Editing a minibinder against hydroxymethylglutaryl-CoA reductase

Target, a Terrabacteria hydroxymethylglutaryl-CoA reductase, or possibly one domain of it: MPSFLLKRLYVKGSLRNNDDGFQLQLRNSLGSGYAREMLPLTLDGQEIPKENCSFVVEGKETRFTQVSPENPFTLALNRDTTLLVKGQTLSPGAHRIGIGFIVQGIGPLSFEVTDVLGDPV

Starting minibinder, 93 residues: GVTSTFNVSRRGDSKVFRYSNSDGVRLELELNSRKIVTLRASRGDKRDRFNFERSATGILLNIYRNYADALDVPEEERAEVMDRAKAWLRAQQ

The target site comprises helical Phe4, Leu5, Leu6 and Arg8, strand residues Ile106 and Leu109, and loop residues Pro2, Ser3, Ser29 to Ser32 and Gly105. The binder faces it mainly with its fifth strand, its first helix and the loop between them.

All complexes here are modelled, so structures and outcomes are predictions, not measurements. Each trial edits the template, meaning the best binder so far, and is compared with it.

Problem: What happens with histidine in place of Asp48 and valine in place of Asn62? Asp48, on the strand, hydrogen-bonds to target Ser3 and the backbone of Phe4 and Leu5. Asn62, on the helix, touches target Gly31.

Solution: The design ranks worse and cannot be placed reliably. Losing the aspartate's hydrogen bonds is a plausible cause, though either edit could contribute.

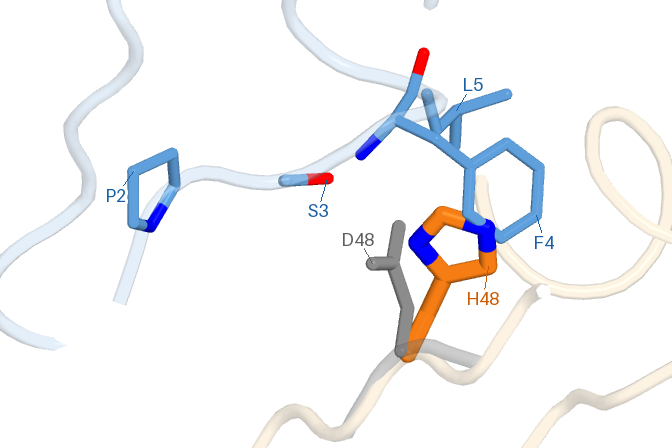
Histidine in place of Asp48, overlaid on the template's pose by target Ser3, Phe4 and Leu5 (old side chain gray, new orange, target blue). Each close-up shows one of several predicted models, with close polar atoms joined by dashes; some don't hold up in repeat predictions, and the text doesn't count them.

Problem: What about leucine in place of Ile59, a helix residue resting against target Ile106?

Solution: The ranking is about the same, and the template stays. Leucine keeps that contact and adds target Gly31, so the two similar hydrophobic side chains seem interchangeable here.

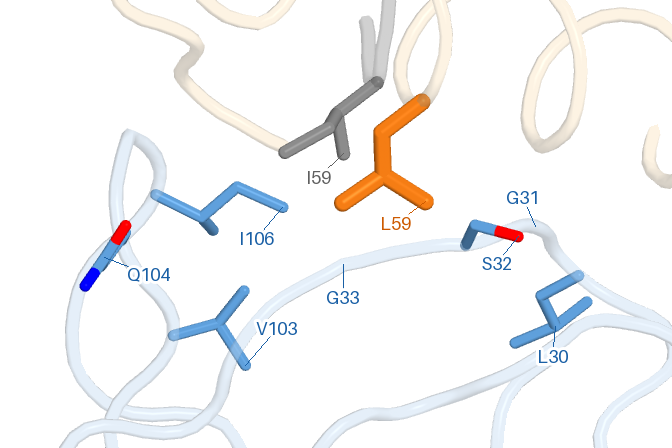
Leucine in place of Ile59, near target Gly31 and Ile106.

Problem: How does the strand take tyrosine in place of Arg47 and phenylalanine in place of Asp48? Arg47 only grazes target Phe4, while Asp48 bonds to target Ser3, Phe4 and Leu5.

Solution: This pair ranks worse, with no dependable pose. Phenylalanine cannot make the aspartate's hydrogen bonds, a likely cost, though its effect is not isolated.

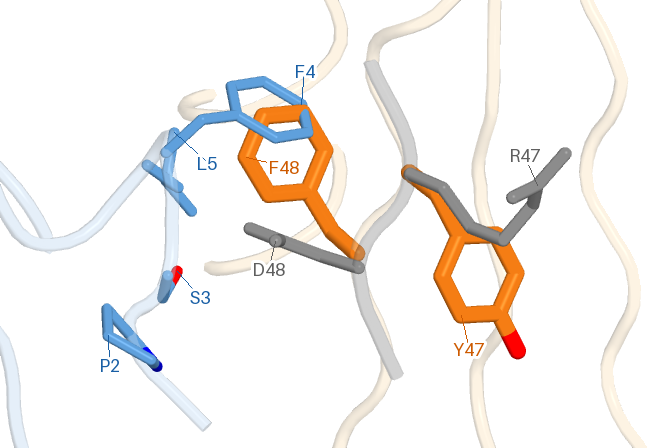
Tyrosine in place of Arg47 and phenylalanine in place of Asp48, overlaid on the template's pose by target Pro2 to Leu5.

Problem: What does methionine do in place of Lys46, a strand residue lying against target Phe4?

Solution: The modelled interface holds roughly steady, and Lys46 stays. Methionine touches the same ring, suggesting that this contact does not need a charge.

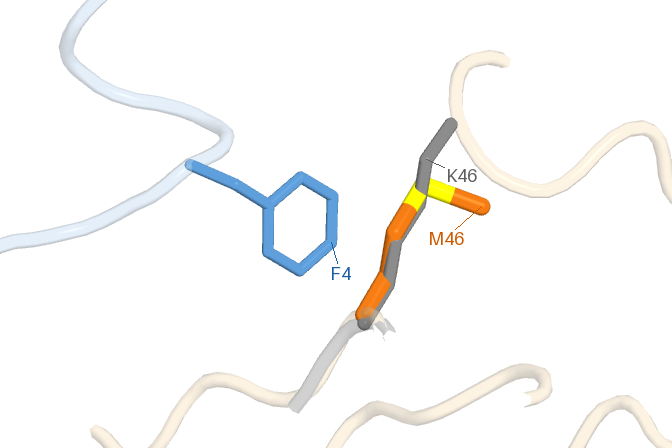
Methionine in place of Lys46, beside target Phe4.

Problem: Leu71, on the binder's helix, also meets target Phe4. What follows from glutamate in place of Leu71?

Solution: The variant ranks worse, and its placement is uncertain. A carboxylate, which prefers water, is probably a poor substitute for leucine against an aromatic ring.

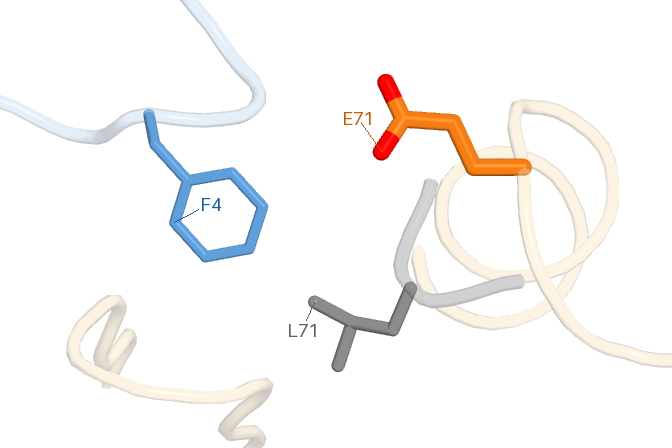
Glutamate in place of Leu71, overlaid on the template's pose by target Phe4.

Problem: What comes of aspartate in place of Asn62, the helix residue touching target Gly31?

Solution: The modelled interface improves, and Asp62 joins the template. It touches the same glycine, so contacts do not explain the gain, though the added negative charge may matter.

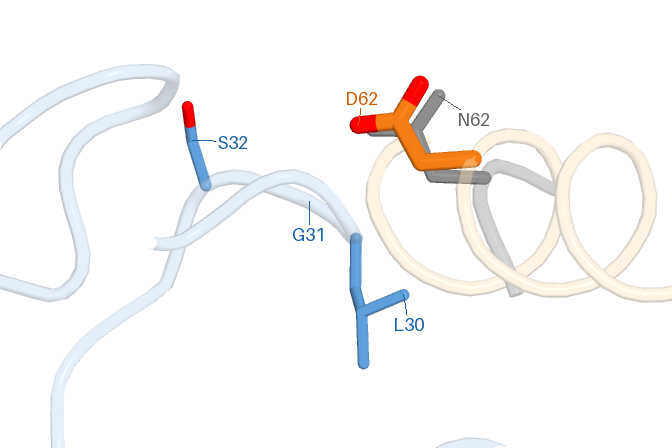
Aspartate in place of Asn62, near target Leu30, Gly31 and Ser32.

Problem: What about lysine in place of Ile63, a helix residue that just brushes target Leu5, Leu30 and Ile106?

Solution: It ranks far worse, and no reliable pose emerges. Those neighbours are all hydrophobic, so lysine probably brings a charge where nothing can compensate for burying it.

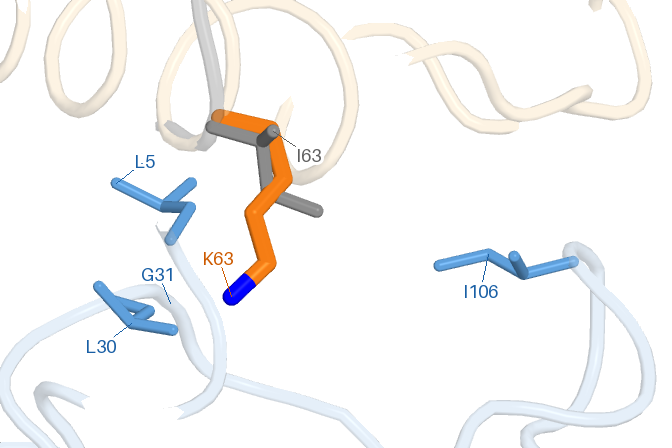
Lysine in place of Ile63, overlaid on the template's pose among target Leu5, Leu30 and Ile106.

Problem: What happens with leucine in place of Phe50 and glutamine in place of Ile59? Phe50, on the strand, covers target Leu6 and Leu109, and Ile59 meets target Ile106.

Solution: Together they rank better, and both are kept. Gln59 still contacts target Ile106, but Leu50 only skims target Leu109, and binder Asn66 loses a hydrogen bond to the backbone of target Ser29. These contacts do not explain the gain, and neither edit can be credited alone.

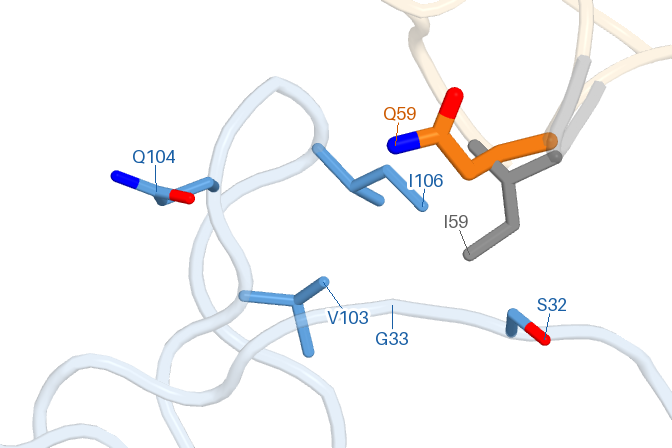
Glutamine in place of Ile59, near target Ser32, Gln104 and Ile106.

Problem: How does leucine fare in place of Tyr67, which reaches from the helix to target Phe4 and Leu5?

Solution: The modelled interface improves, so Leu67 is carried forward. It keeps both contacts, while binder Leu50 settles against target Leu109 and binder Ala70 against target Phe4. The smaller side chain may let the surfaces fit more closely.

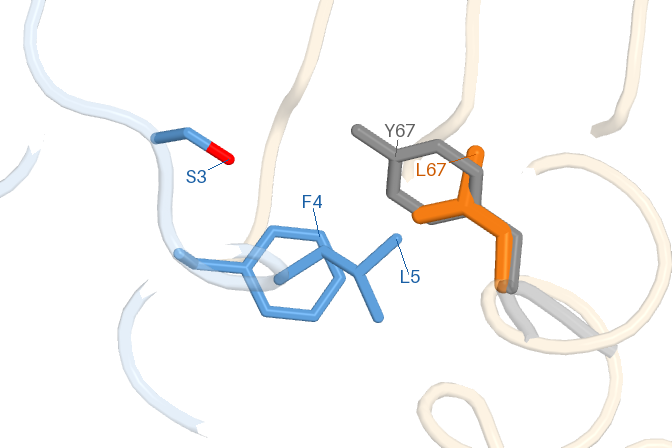
Leucine in place of Tyr67, beside target Phe4 and Leu5.

Problem: And leucine in place of Phe52, a strand residue pressed against target Ile106?

Solution: The design ranks far worse, without a trustworthy pose. Leucine is hydrophobic too, so the ring's size or flat shape is probably what matters.

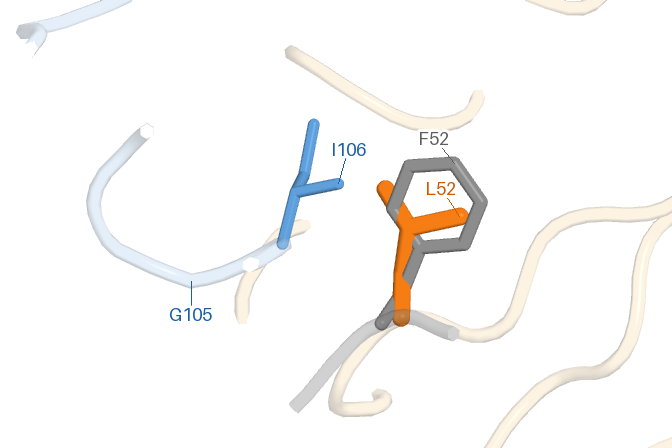
Leucine in place of Phe52, near target Gly105 and Ile106.

Problem: What follows from alanine in place of both Asp62 and Leu71, helix residues touching target Gly31 and Phe4 respectively?

Solution: The pair ranks far worse and cannot be positioned with confidence. Losing the charge at 62, the hydrophobic bulk at 71, or both could be responsible.

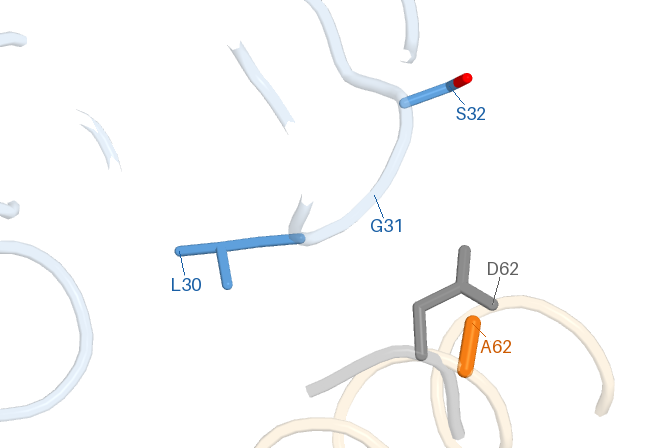
Alanine in place of Asp62, overlaid on the template's pose by target Leu30, Gly31 and Ser32.

Problem: What does leucine do in place of Asp48, the strand's hydrogen-bond partner for target Ser3, Phe4 and Leu5?

Solution: The modelled interface deteriorates sharply. Leu48 touches only target Pro2. Binder Leu50 loses target Leu109, and binder Asn66 loses target Leu5 while regaining its bond to target Ser29. Aspartate probably caps the start of the target helix by accepting hydrogen bonds from exposed backbone amides, which also fits the histidine and phenylalanine results.

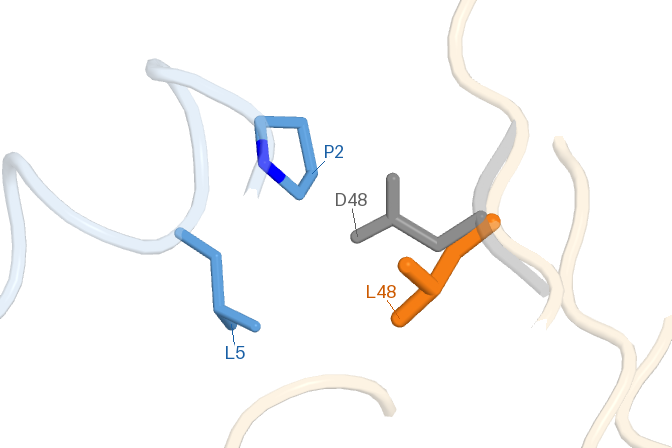
Leucine in place of Asp48, near target Pro2 and Leu5, with the old binder overlaid on the new pose.

Problem: What about methionine in place of Leu50, which contacts target Leu109 from the strand?

Solution: It ranks better and enters the template. Met50 reaches both target Leu6 and Leu109, probably because its longer, flexible side chain spans this hydrophobic patch.

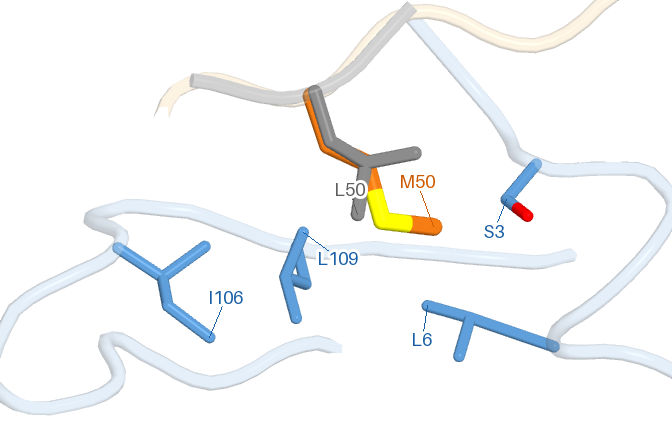
Methionine in place of Leu50, beside target Leu6 and Leu109.

Problem: What happens with lysine in place of Asn66? This helix residue touches target Leu5 and Leu30 and hydrogen-bonds to the latter's backbone.

Solution: The variant ranks far worse. Lysine touches both leucines but bonds to the backbone of target Ser29 instead. Binder Asp62 loses target Gly31, and binder Asp69 loses its salt bridge to target Arg8. A longer, positive side chain may unsettle this stretch of helix.

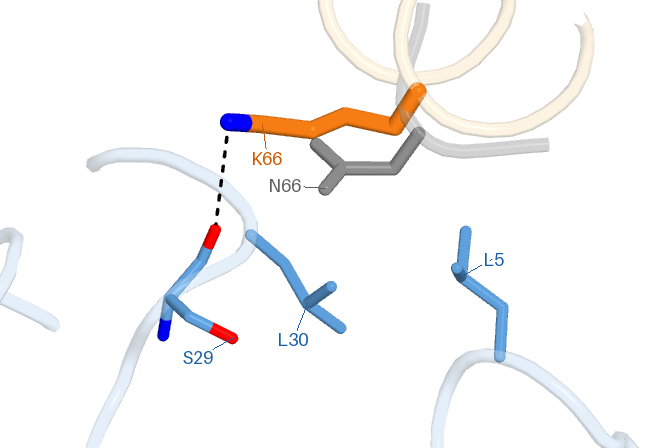
Lysine in place of Asn66, near target Leu5, Ser29 and Leu30.

Problem: How does the helix take proline in place of Gln59, which lies against target Ile106?

Solution: The modelled interface deteriorates. Proline makes only glancing contact with target Ser32 and Ile106 and, lacking a backbone amide hydrogen, may also disturb the helix.

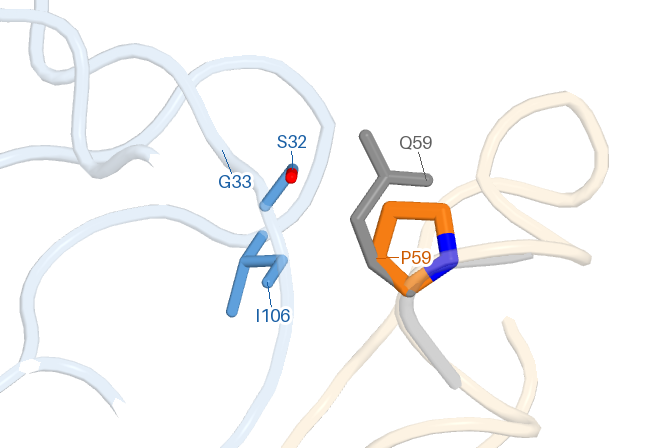
Proline in place of Gln59, near target Ser32 and Ile106.

Problem: What comes of phenylalanine in place of Met50 and glutamate in place of Ala70? Met50 spans target Leu6 and Leu109, and Ala70, on the helix, touches target Phe4.

Solution: The design ranks better and becomes the template. Phe50 keeps both leucine contacts. Glu70 lies along target Phe4 and Leu5 and forms a salt bridge with target Arg8, which also gains a hydrogen bond to the backbone of binder Asn66. The salt bridge plausibly helps, but the edits are not tested separately.

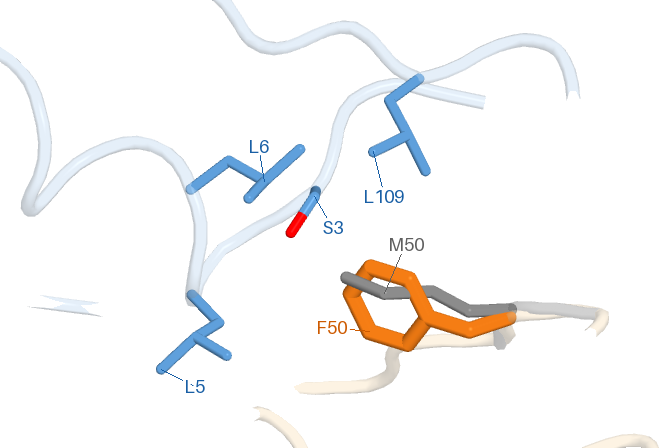
Phenylalanine in place of Met50, beside target Leu6 and Leu109.

Problem: What about aspartate in place of Gln59 and phenylalanine in place of Leu67? On the helix, Gln59 meets target Ile106, and Leu67 meets target Phe4 and Leu5.

Solution: The modelled interface deteriorates greatly. Phe67 keeps both contacts, while Asp59 scarcely reaches target Ser32, Gln104 and Ile106. A charge beside that isoleucine, renewed aromatic bulk at 67, or both may be to blame.

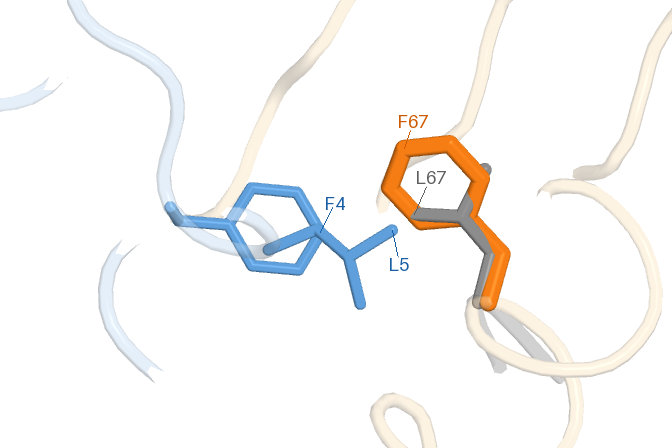
Phenylalanine in place of Leu67, beside target Phe4 and Leu5.

The best design carries Gln59, Asp62, Leu67 and Glu70, with position 50 back at its original phenylalanine. It ranks far better than the start, and its interface is predicted with confidence.

Final sequence: GVTSTFNVSRRGDSKVFRYSNSDGVRLELELNSRKIVTLRASRGDKRDRFNFERSATGQLLDIYRNLADELDVPEEERAEVMDRAKAWLRAQQ

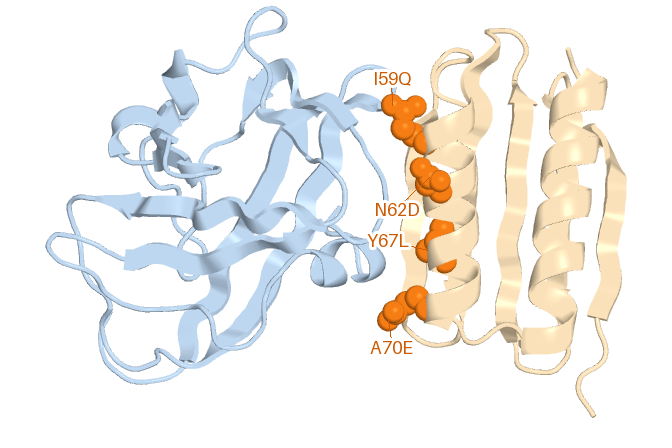
The final complex, with the target pale blue, the binder pale orange and side chains that differ from the start as orange spheres.

What does this target want from a binder? On the strand, the predictions favor Asp48 to hydrogen-bond with target Ser3 and the adjoining helix, a large hydrophobic residue at 50 over target Leu6 and Leu109, and Phe52 against target Ile106. In the loop, binder Glu53 pairs backbone to backbone with target Gly105.

On the helix, they favor aliphatic Ile63, Leu67 and Leu71 around target Phe4 and Leu5, Asp62 by target Gly31, and Asn66 bonded to the backbone of target Leu30. The best model also sets acidic Asp69 and Glu70 against target Arg8, while position 59 accommodates isoleucine, leucine or glutamine. The predictions argue against replacing Asp48, shrinking Phe52 to leucine, or placing lysine at 63 or 66, glutamate at 71 or proline at 59.